# Changing a minibinder against ribonuclease P protein component 2

A leucine at the end of a target helix meets two helices of the starting minibinder, while a neighbouring stretch of strands and loops makes up much of the remaining site. The target is ribonuclease P protein component 2 from Candidatus Aenigmatarchaeota archaeon.

Target sequence: MAEEKRPKPLPPSLRGRRRYLAFHVISEEKVLLQDLINTIWHSFLNFLGETGTSKAEIRIIKDTYDEKRQMGIIRCSHESVEGVRAALALIQRTGDTKVVFRVLGISGSIKATKIKFFGESRLTEFTR

Starting binder: QSEDFFKKIAKEQIKVLKRALKKANPKQRKQIEITIEFYEKLNLDPSDFFDKVLKYLNKIRAQ

Predicted structure:
Amino acid sequence: MAEEKRPKPLPPSLRGRRRYLAFHVISEEKVLLQDLINTIWHSFLNFLGETGTSKAEIRIIKDTYDEKRQMGIIRCSHESVEGVRAALALIQRTGDTKVVFRVLGISGSIKATKIKFFGESRLTEFTR
Amino acid sequence: QSEDFFKKIAKEQIKVLKRALKKANPKQRKQIEITIEFYEKLNLDPSDFFDKVLKYLNKIRAQ
């Protein structure tokens, strides 16, 4: 049994319950990150409610946002993944610009998410 | 080819939304169902929206 090796201050299981969603904004015109952030939060609050949004532990990972491709990463709790995916799928407009928020995939870290879903192969698949 | 791509995206969105229905409360269910109907009917003008999206993406890819 490995129970003797768990006197650490934080349970590893709590730290391992985060999930990172790679999203791609398909839009008819450029959409600024600030406008996307506002739209995302509005959708989370409307769909998940204040309590659901709080439990989802949402963090938009702004440092990874690729402005040209309009690709970014959202962190949430494992339990909230399906709700977060749904809230993003409900978005149809950012301001006056028609958009689709497509979730490219989900992983357990920012690094893995970028490697798996931000690559040239995803863009090539789109234009093929 | 662009129409096939956007149909794939609509199917992806519908799949996500239908999965969310399983645990949805009544308010969430209504929001989800309205959006599913939207994607099924393609209430966006698919030719106009899809053409504009492709034009934009081709522009930024060429940079």
């Amino acid at each position: 049994m490995a129970e003797e090796k768990r006197p650490k201050p934080l349970p590893p299981s709590l730290r391992g319950r985060r999930r990172y969603l790679a999203f791609h904004v398909i839009s008819e015109e450029k959409v600024l990150l600030q406008d996307l952030i506002n739209t995302i939060w509005h959708s989370f609050l409307n769909f998940l409610g204040e309590t659901g949004t709080s439990k989802a532990e949402i963090r938009i990972i702004k440092d990874t946002y690729d402005e040209k491709r309009q690709m970014g990463i959202i962190r949430c709790s494992h339990e909230s993944v399906e709700g977060v995916r749904a809230a993003l799928a409900l978005i149809q407009r950012t301001g006056d610009t028609k958009v689709v928020f497509r979730v490219l995939g989900i992983s357990g870290s920012i690094k893995a998410t970028k490697i798996k879903f931000f690559g040239e192969s995803r863009l090539t698949e789109f234009t093929r | 080819q662009s129409e096939d791509f956007f149909k794939k995206i609509a199917k992806e969105q519908i799949k996500v939304l239908k999965r969310a229905l399983k645990k949805a409360n009544p308010k969430q269910r209504k929001q989800i169902e309205i959006t599913i109907e939207f994607y099924e009917k393609l209430n966006l003008d698919p030719s106009d929206f899809f053409d504009k999206v492709l034009k934009y993406l081709n522009k930024i890819r060429a940079q």

That leucine is target Leu90. Binder helix 1 runs from target Ile26 and Phe126, past Arg102, to Ala89, Leu90 and Glu82. Helix 2 lies against target Phe47, Leu90 and Gln92, and helix 3 follows target Ile26 through Lys30.

Nothing here has been measured: the structures and all effects on binding come from computation. Each variant is built on, and compared with, the best design so far, called the reference. All changes are in the binder.

## 1. Gln13Asn/Thr35Phe

Binder Gln13 touches target Ala89 and Val100 and hydrogen-bonds to the Phe101 backbone, while Thr35 rests on target Leu90. The variant ranks about level with the start, which remains the reference. In a shifted pose, Asn13 keeps the hydrogen bond but leaves Val100, and Phe35 adds target Gln92. Gains and losses may cancel.

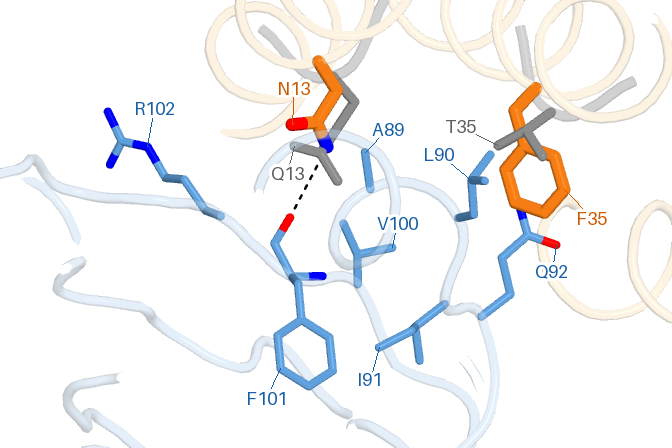
Gln13Asn/Thr35Phe, with old side chains in gray, new ones in orange, and target residues including Ala89, Leu90, Gln92 and Phe101 in blue. Dashes in these pictures mark polar contacts in a single prediction; a bond that most other predictions lack is treated as absent in the text.

## 2. Gln1Trp/Arg19Tyr

Binder Gln1 only grazes target Arg128, and Arg19 forms a salt bridge with target Glu82, close to Arg85. The modelled interaction gets weaker. The binder shifts, with Trp1 against target Ile26, Ser27 and Phe126, and Tyr19 against Glu82. Losing the charge pair may outweigh the added aromatic contact, although neither change is tested alone.

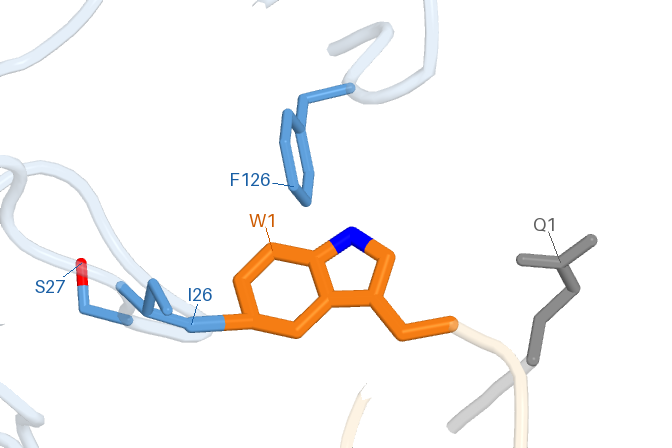
Gln1Trp beside target Ile26, Ser27 and Phe126, with the old binder overlaid on the new pose.

## 3. Glu12Gln/Leu54Glu

Binder Glu12 makes a salt bridge with target Arg102, whereas Leu54 has no lasting target contact. The pair is predicted to improve binding and becomes the reference.

Neither new side chain holds on to the target. Instead, binder Phe5 and Gln13 now lie against Arg102, and Phe6 reaches target Ile26, while Ile9 and Gln13 give up some other contacts. Releasing the arginine may let it settle against helix 1, but a contribution from Glu54 cannot be excluded.

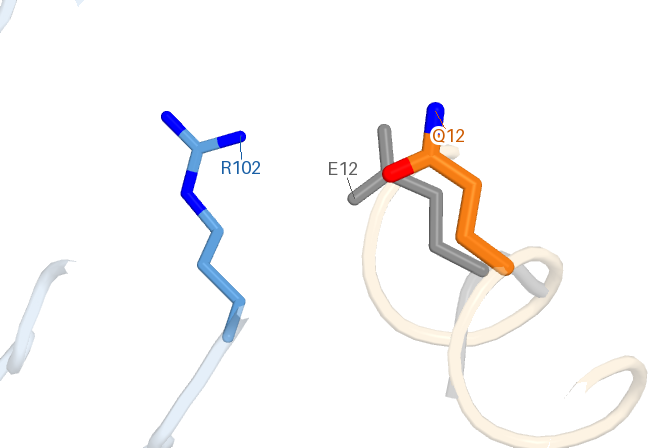
Glu12Gln next to target Arg102.

## 4. Lys15Ala/Phe50Ser

Neither Lys15 nor Phe50 of the binder touches the target consistently. This variant ranks higher and takes over as the reference, keeping Gln12 and Glu54. Ala15 and Ser50 make no steady contacts either, so the interface does not explain the gain. Alanine may favor helix 1, or serine may remove unneeded hydrophobic surface.

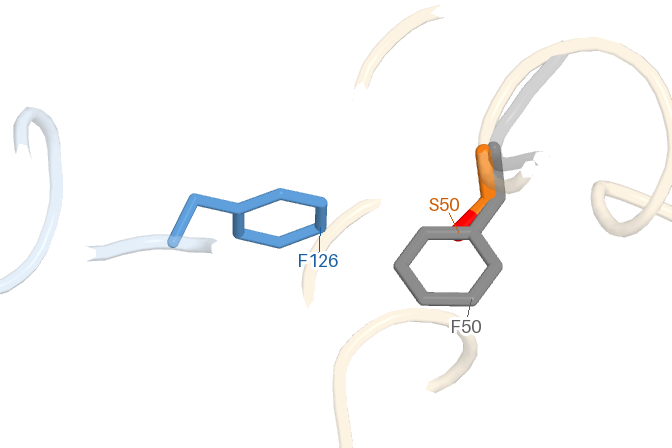
Phe50Ser, shown with target Phe126.

## 5. Tyr56Arg/Arg61Asn

Binder Tyr56 lies along target Glu28, Glu29 and Lys30, hydrogen-bonding to the Lys30 backbone, and Arg61 brushes target Thr127 and Arg128. Predicted binding is about the same, so the reference stands. Arg56 touches Glu29 and bonds to the backbone of target Ser27, while Asn61 has no steady partner. One backbone bond may substitute for the other.

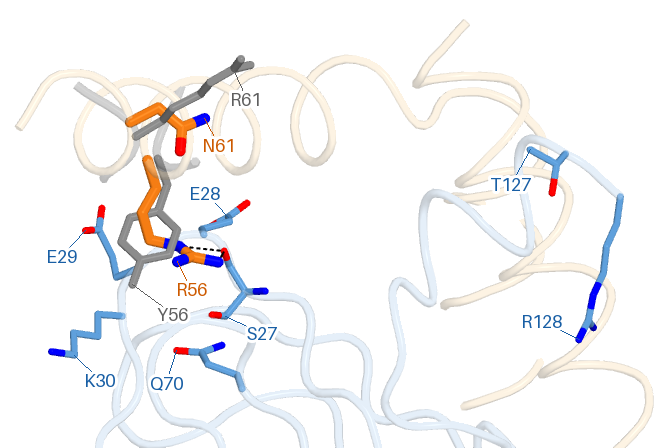
Tyr56Arg/Arg61Asn with target Ser27 through Lys30, Thr127 and Arg128.

## 6. Val16Ile/Thr35Phe

Binder Val16 sits against target Arg85. In this reference, Thr35 touches target Leu90 and Gln92 and hydrogen-bonds to the latter. The result is a predicted loss. Ile16 adds target Ala86 and Phe35 adds target Ile91, but the ring cannot keep the bond to Gln92. That may matter: the starting design lacks this bond and tolerates Phe35 in variant 1.

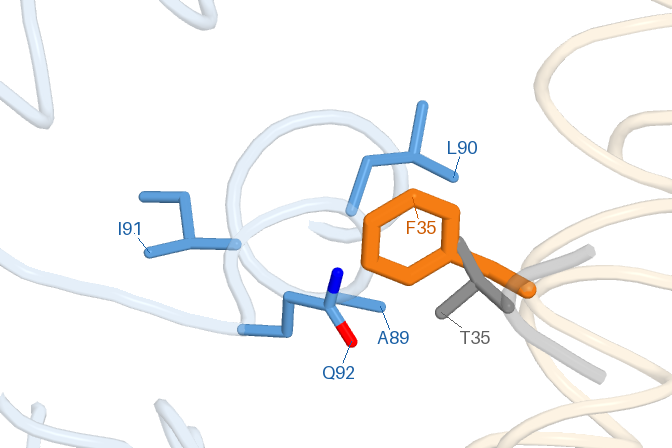
Thr35Phe among target Ala89, Leu90, Ile91 and Gln92.

## 7. Lys8Ile/Thr35Phe

Binder Thr35, the partner of target Leu90 and Gln92, now changes alongside Lys8, which has no steady contact. The variant ranks far lower. The pose moves, Ile8 finds no partner, and Phe35 touches both target residues without the hydrogen bond. That missing bond is again a plausible cost, though the contacts do not clearly explain why the drop exceeds that of variant 6.

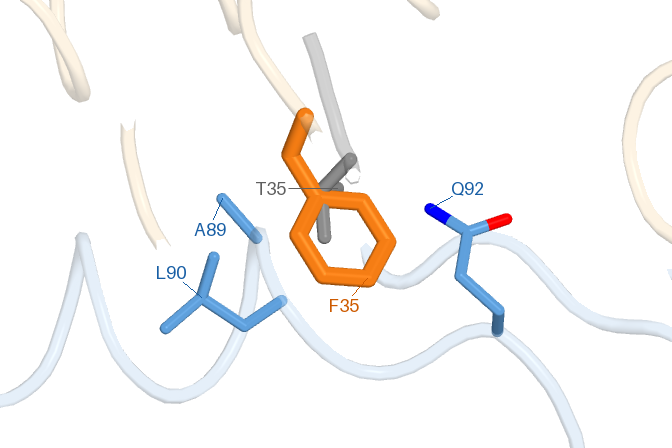
Thr35Phe facing target Ala89, Leu90 and Gln92.

## 8. Ile9Thr/Lys18Glu

Binder Ile9 leans on target Arg102, and Lys18 has no regular partner. The modelled interaction holds roughly steady, and neither change is kept. Thr9 only skims target Val100 and Arg102, and Glu18 stays free. Position 9 may be forgiving because binder Phe5 and Gln13 also cover the arginine.

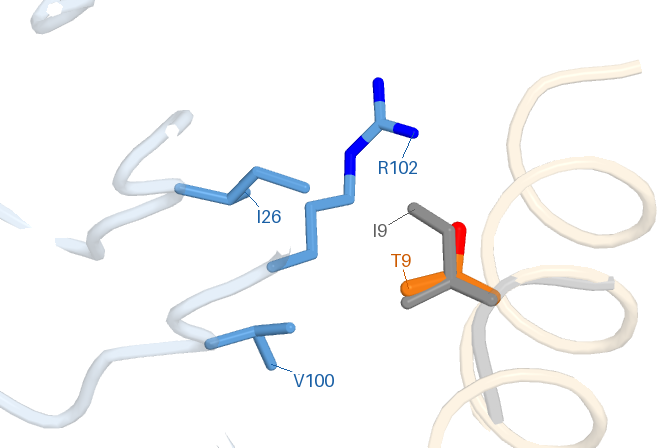
Ile9Thr near target Ile26, Val100 and Arg102.

## 9. Glu54Gln/Asn58Asp

Glu54 and Asn58 sit on binder helix 3 without lasting target contacts. The ranking hardly moves, leaving the reference in place. Gln54 and Asp58 are equally unengaged, which suggests that moving a negative charge one turn along this surface matters little.

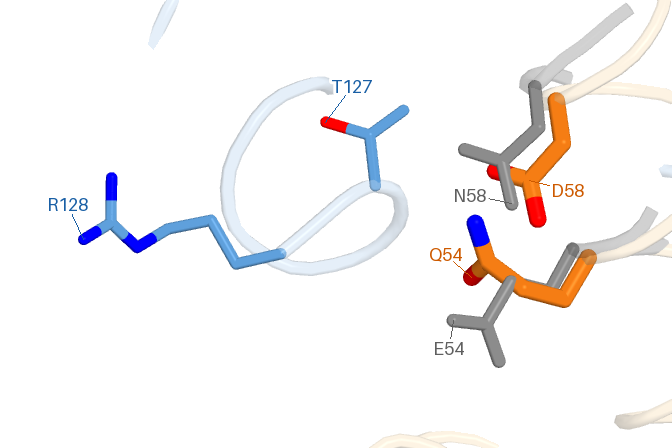
Glu54Gln/Asn58Asp, shown with target Thr127 and Arg128.

## 10. Phe6His/Phe38Leu

Binder Phe6 nestles against target Ile26 and Phe126, and Phe38 against target Gln92. A large predicted loss follows. Leu38 still touches Gln92, but His6 loses both partners, the pose shifts, and binder Thr35 loses its hydrogen bond. Histidine is probably too polar for this hydrophobic patch, though Leu38 may share the blame.

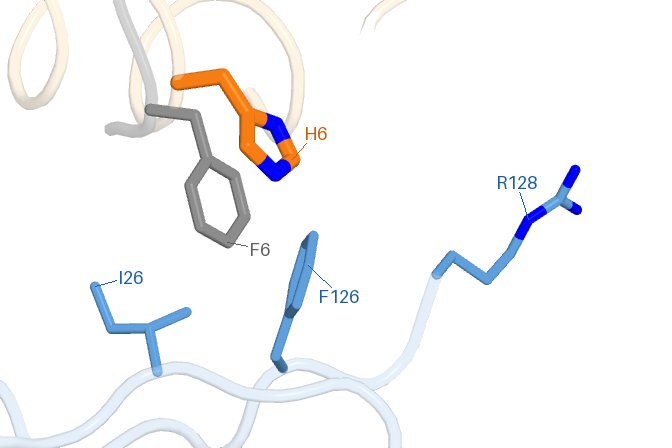
Phe6His with target Ile26, Phe126 and Arg128.

## 11. Leu17Arg/Phe38Leu

Binder Leu17 covers target Ala89 and Leu90, while Phe38 meets target Gln92. The modelled interaction gets much weaker. The binder can no longer be placed reliably, so new contacts cannot be assigned. A long, charged arginine likely suits the two nonpolar target residues poorly, but Phe38Leu is also present in the large loss of variant 10.

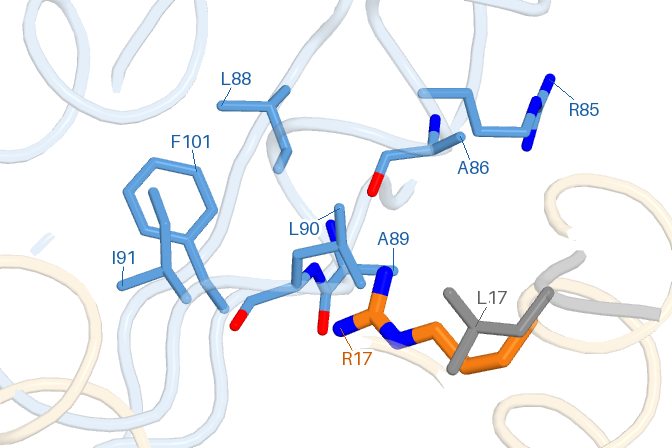
Leu17Arg near target Ala86, Ala89 and Leu90, with the variant overlaid on the reference pose.

## 12. Phe6Tyr/Leu17His

Binder Phe6 contacts target Ile26 and Phe126, and farther along helix 1, Leu17 contacts target Ala89 and Leu90. These changes are predicted to impair binding severely. No dependable pose emerges. Both put polar groups where the reference has hydrophobic contacts, a likely cost that cannot be divided between them.

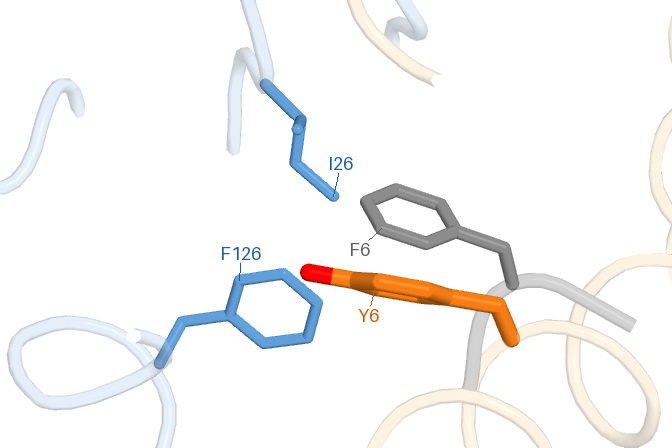
Phe6Tyr beside target Ile26 and Phe126, with the variant superimposed on the reference pose.

## 13. Phe5Lys/Phe49Met

Binder Phe5 touches target Ile26, Arg102 and Phe126, and Phe49 spans target Ile26, Glu28, Lys98 and Val100. The variant ranks far below the reference. In the altered pose neither new residue keeps a steady contact, and binder Phe6 also loses its partners. The rings probably anchor the binder around Ile26, and Lys5 may additionally be repelled by Arg102.

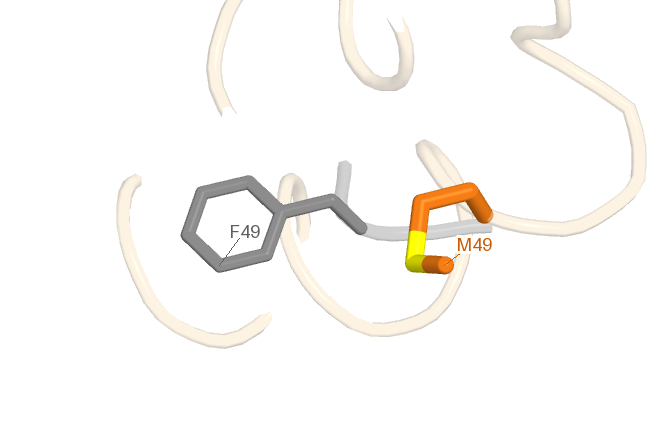
Phe49Met, with the old binder overlaid on the new pose and no target residue near enough to draw.

## 14. Ile32Val/Asp48Pro

Binder Ile32 rests on target Phe47, and Asp48 lies near the like charge of target Glu28. There is no clear predicted gain or loss, and the reference stays. Val32 still reaches Phe47, so a slightly smaller hydrophobic residue seems sufficient. Pro48 grazes Glu28, removing the like-charge pairing without evident net benefit.

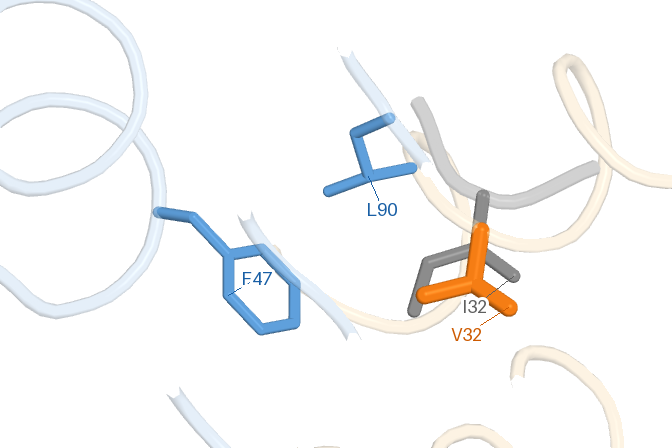
Ile32Val alongside target Phe47 and Leu90.

## 15. Leu17Lys/Lys52Phe

Binder Leu17 sits on target Ala89 and Leu90, and Lys52 on target Glu28. Predicted binding falls sharply, and the pose is too uncertain to read. This is the third charged or polar replacement of Leu17 to end that way, which points to a need for a nonpolar residue there, although each comes with a second change.

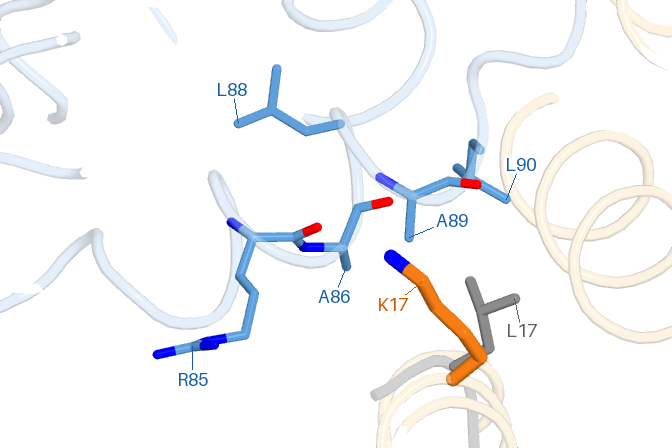
Leu17Lys near target Arg85, Ala89 and Leu90, with the variant placed on the reference pose.

## 16. Phe38His/Phe49Tyr

Binder Phe38 adjoins target Gln92, while Phe49 lies among target Ile26, Glu28, Lys98 and Val100. The pair ranks lower. His38 keeps its partner, and Tyr49 hydrogen-bonds to the backbones of Ile26 and Val100. Those bonds may not repay the cost of taking a hydroxyl out of water, or histidine may serve less well at position 38.

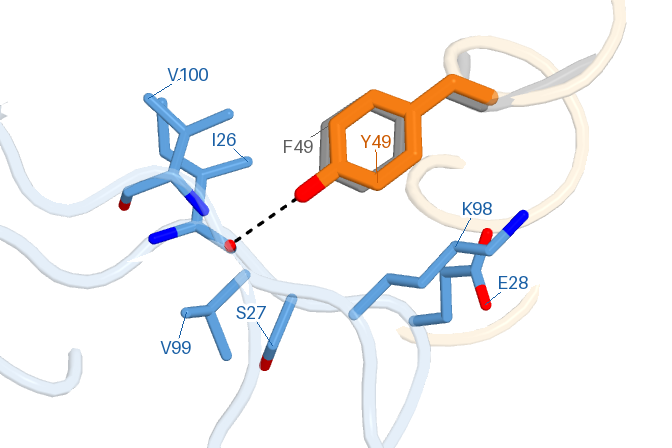
Phe49Tyr amid target Ile26, Glu28, Lys98 and Val100.

## 17. Leu17Ala/Leu57Phe

Binder Leu17 meets target Ala89 and Leu90, and Leu57 meets target Phe126. The modelled interaction weakens. Phe57 adds target Leu123, but Ala17 has no steady contact and binder Thr35 parts from target Gln92. Alanine is probably too short, and its lack of polarity may explain why this loss is milder than those of the other Leu17 variants.

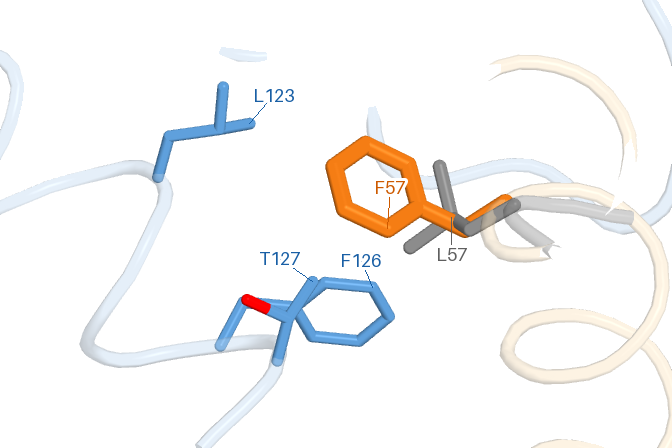
Leu57Phe with target Leu123, Phe126 and Thr127.

## 18. Gln28Met/Ile32Ser

Binder Gln28 and Ile32 both lie against target Phe47, and Gln28 hydrogen-bonds to its backbone. The predicted loss is large. As the pose shifts, Met28 touches target Asn46 and Phe47 without that bond, and Ser32 scarcely reaches Phe47 or target Leu90. Helix 2 likely loses both a polar anchor and the hydrophobic cover that valine preserves in variant 14.

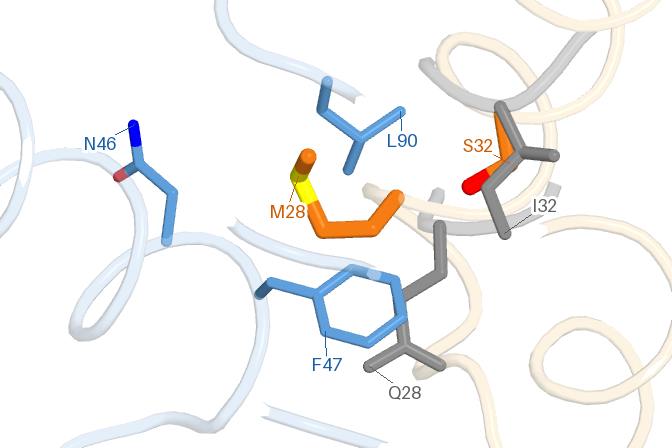
Gln28Met/Ile32Ser beside target Asn46, Phe47 and Leu90.

## The final design and what the target wants

The best design is variant 4, which carries Glu12Gln/Lys15Ala/Phe50Ser/Leu54Glu. It ranks far above the start and has a confidently predicted interface, although none of its four new side chains steadily touches the target.

Final binder: QSEDFFKKIAKQQIAVLKRALKKANPKQRKQIEITIEFYEKLNLDPSDFSDKVEKYLNKIRAQ

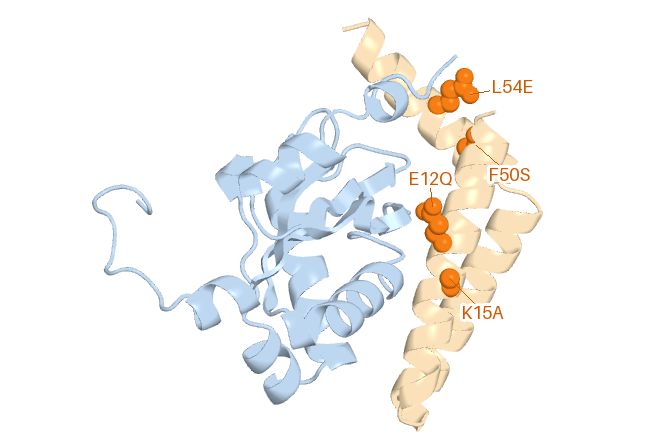
The final complex, with the target in pale blue, the binder in pale orange, and side chains that differ from the start as orange spheres.

The predictions favor two hydrophobic anchoring regions, with the caution that all changes come in pairs. Binder Phe5, Phe6 and Phe49 gather around target Ile26, reaching Phe126 and Val100, while binder Leu17 covers target Ala89 and Leu90. On helix 2, they favor Gln28 bonded to the backbone of target Phe47, isoleucine or valine at position 32, and Thr35 and Phe38 against target Gln92.

They disfavor charged or polar residues at the hydrophobic anchors, very small ones at binder positions 17 and 32, and a bulky ring where Thr35 makes its hydrogen bond. The salt bridge from binder Arg19 to target Glu82 may be worth keeping, whereas the one to target Arg102 appears dispensable. Binder positions 9, 48 and 56 look more tolerant, and extra contact alone is no guarantee of a predicted gain.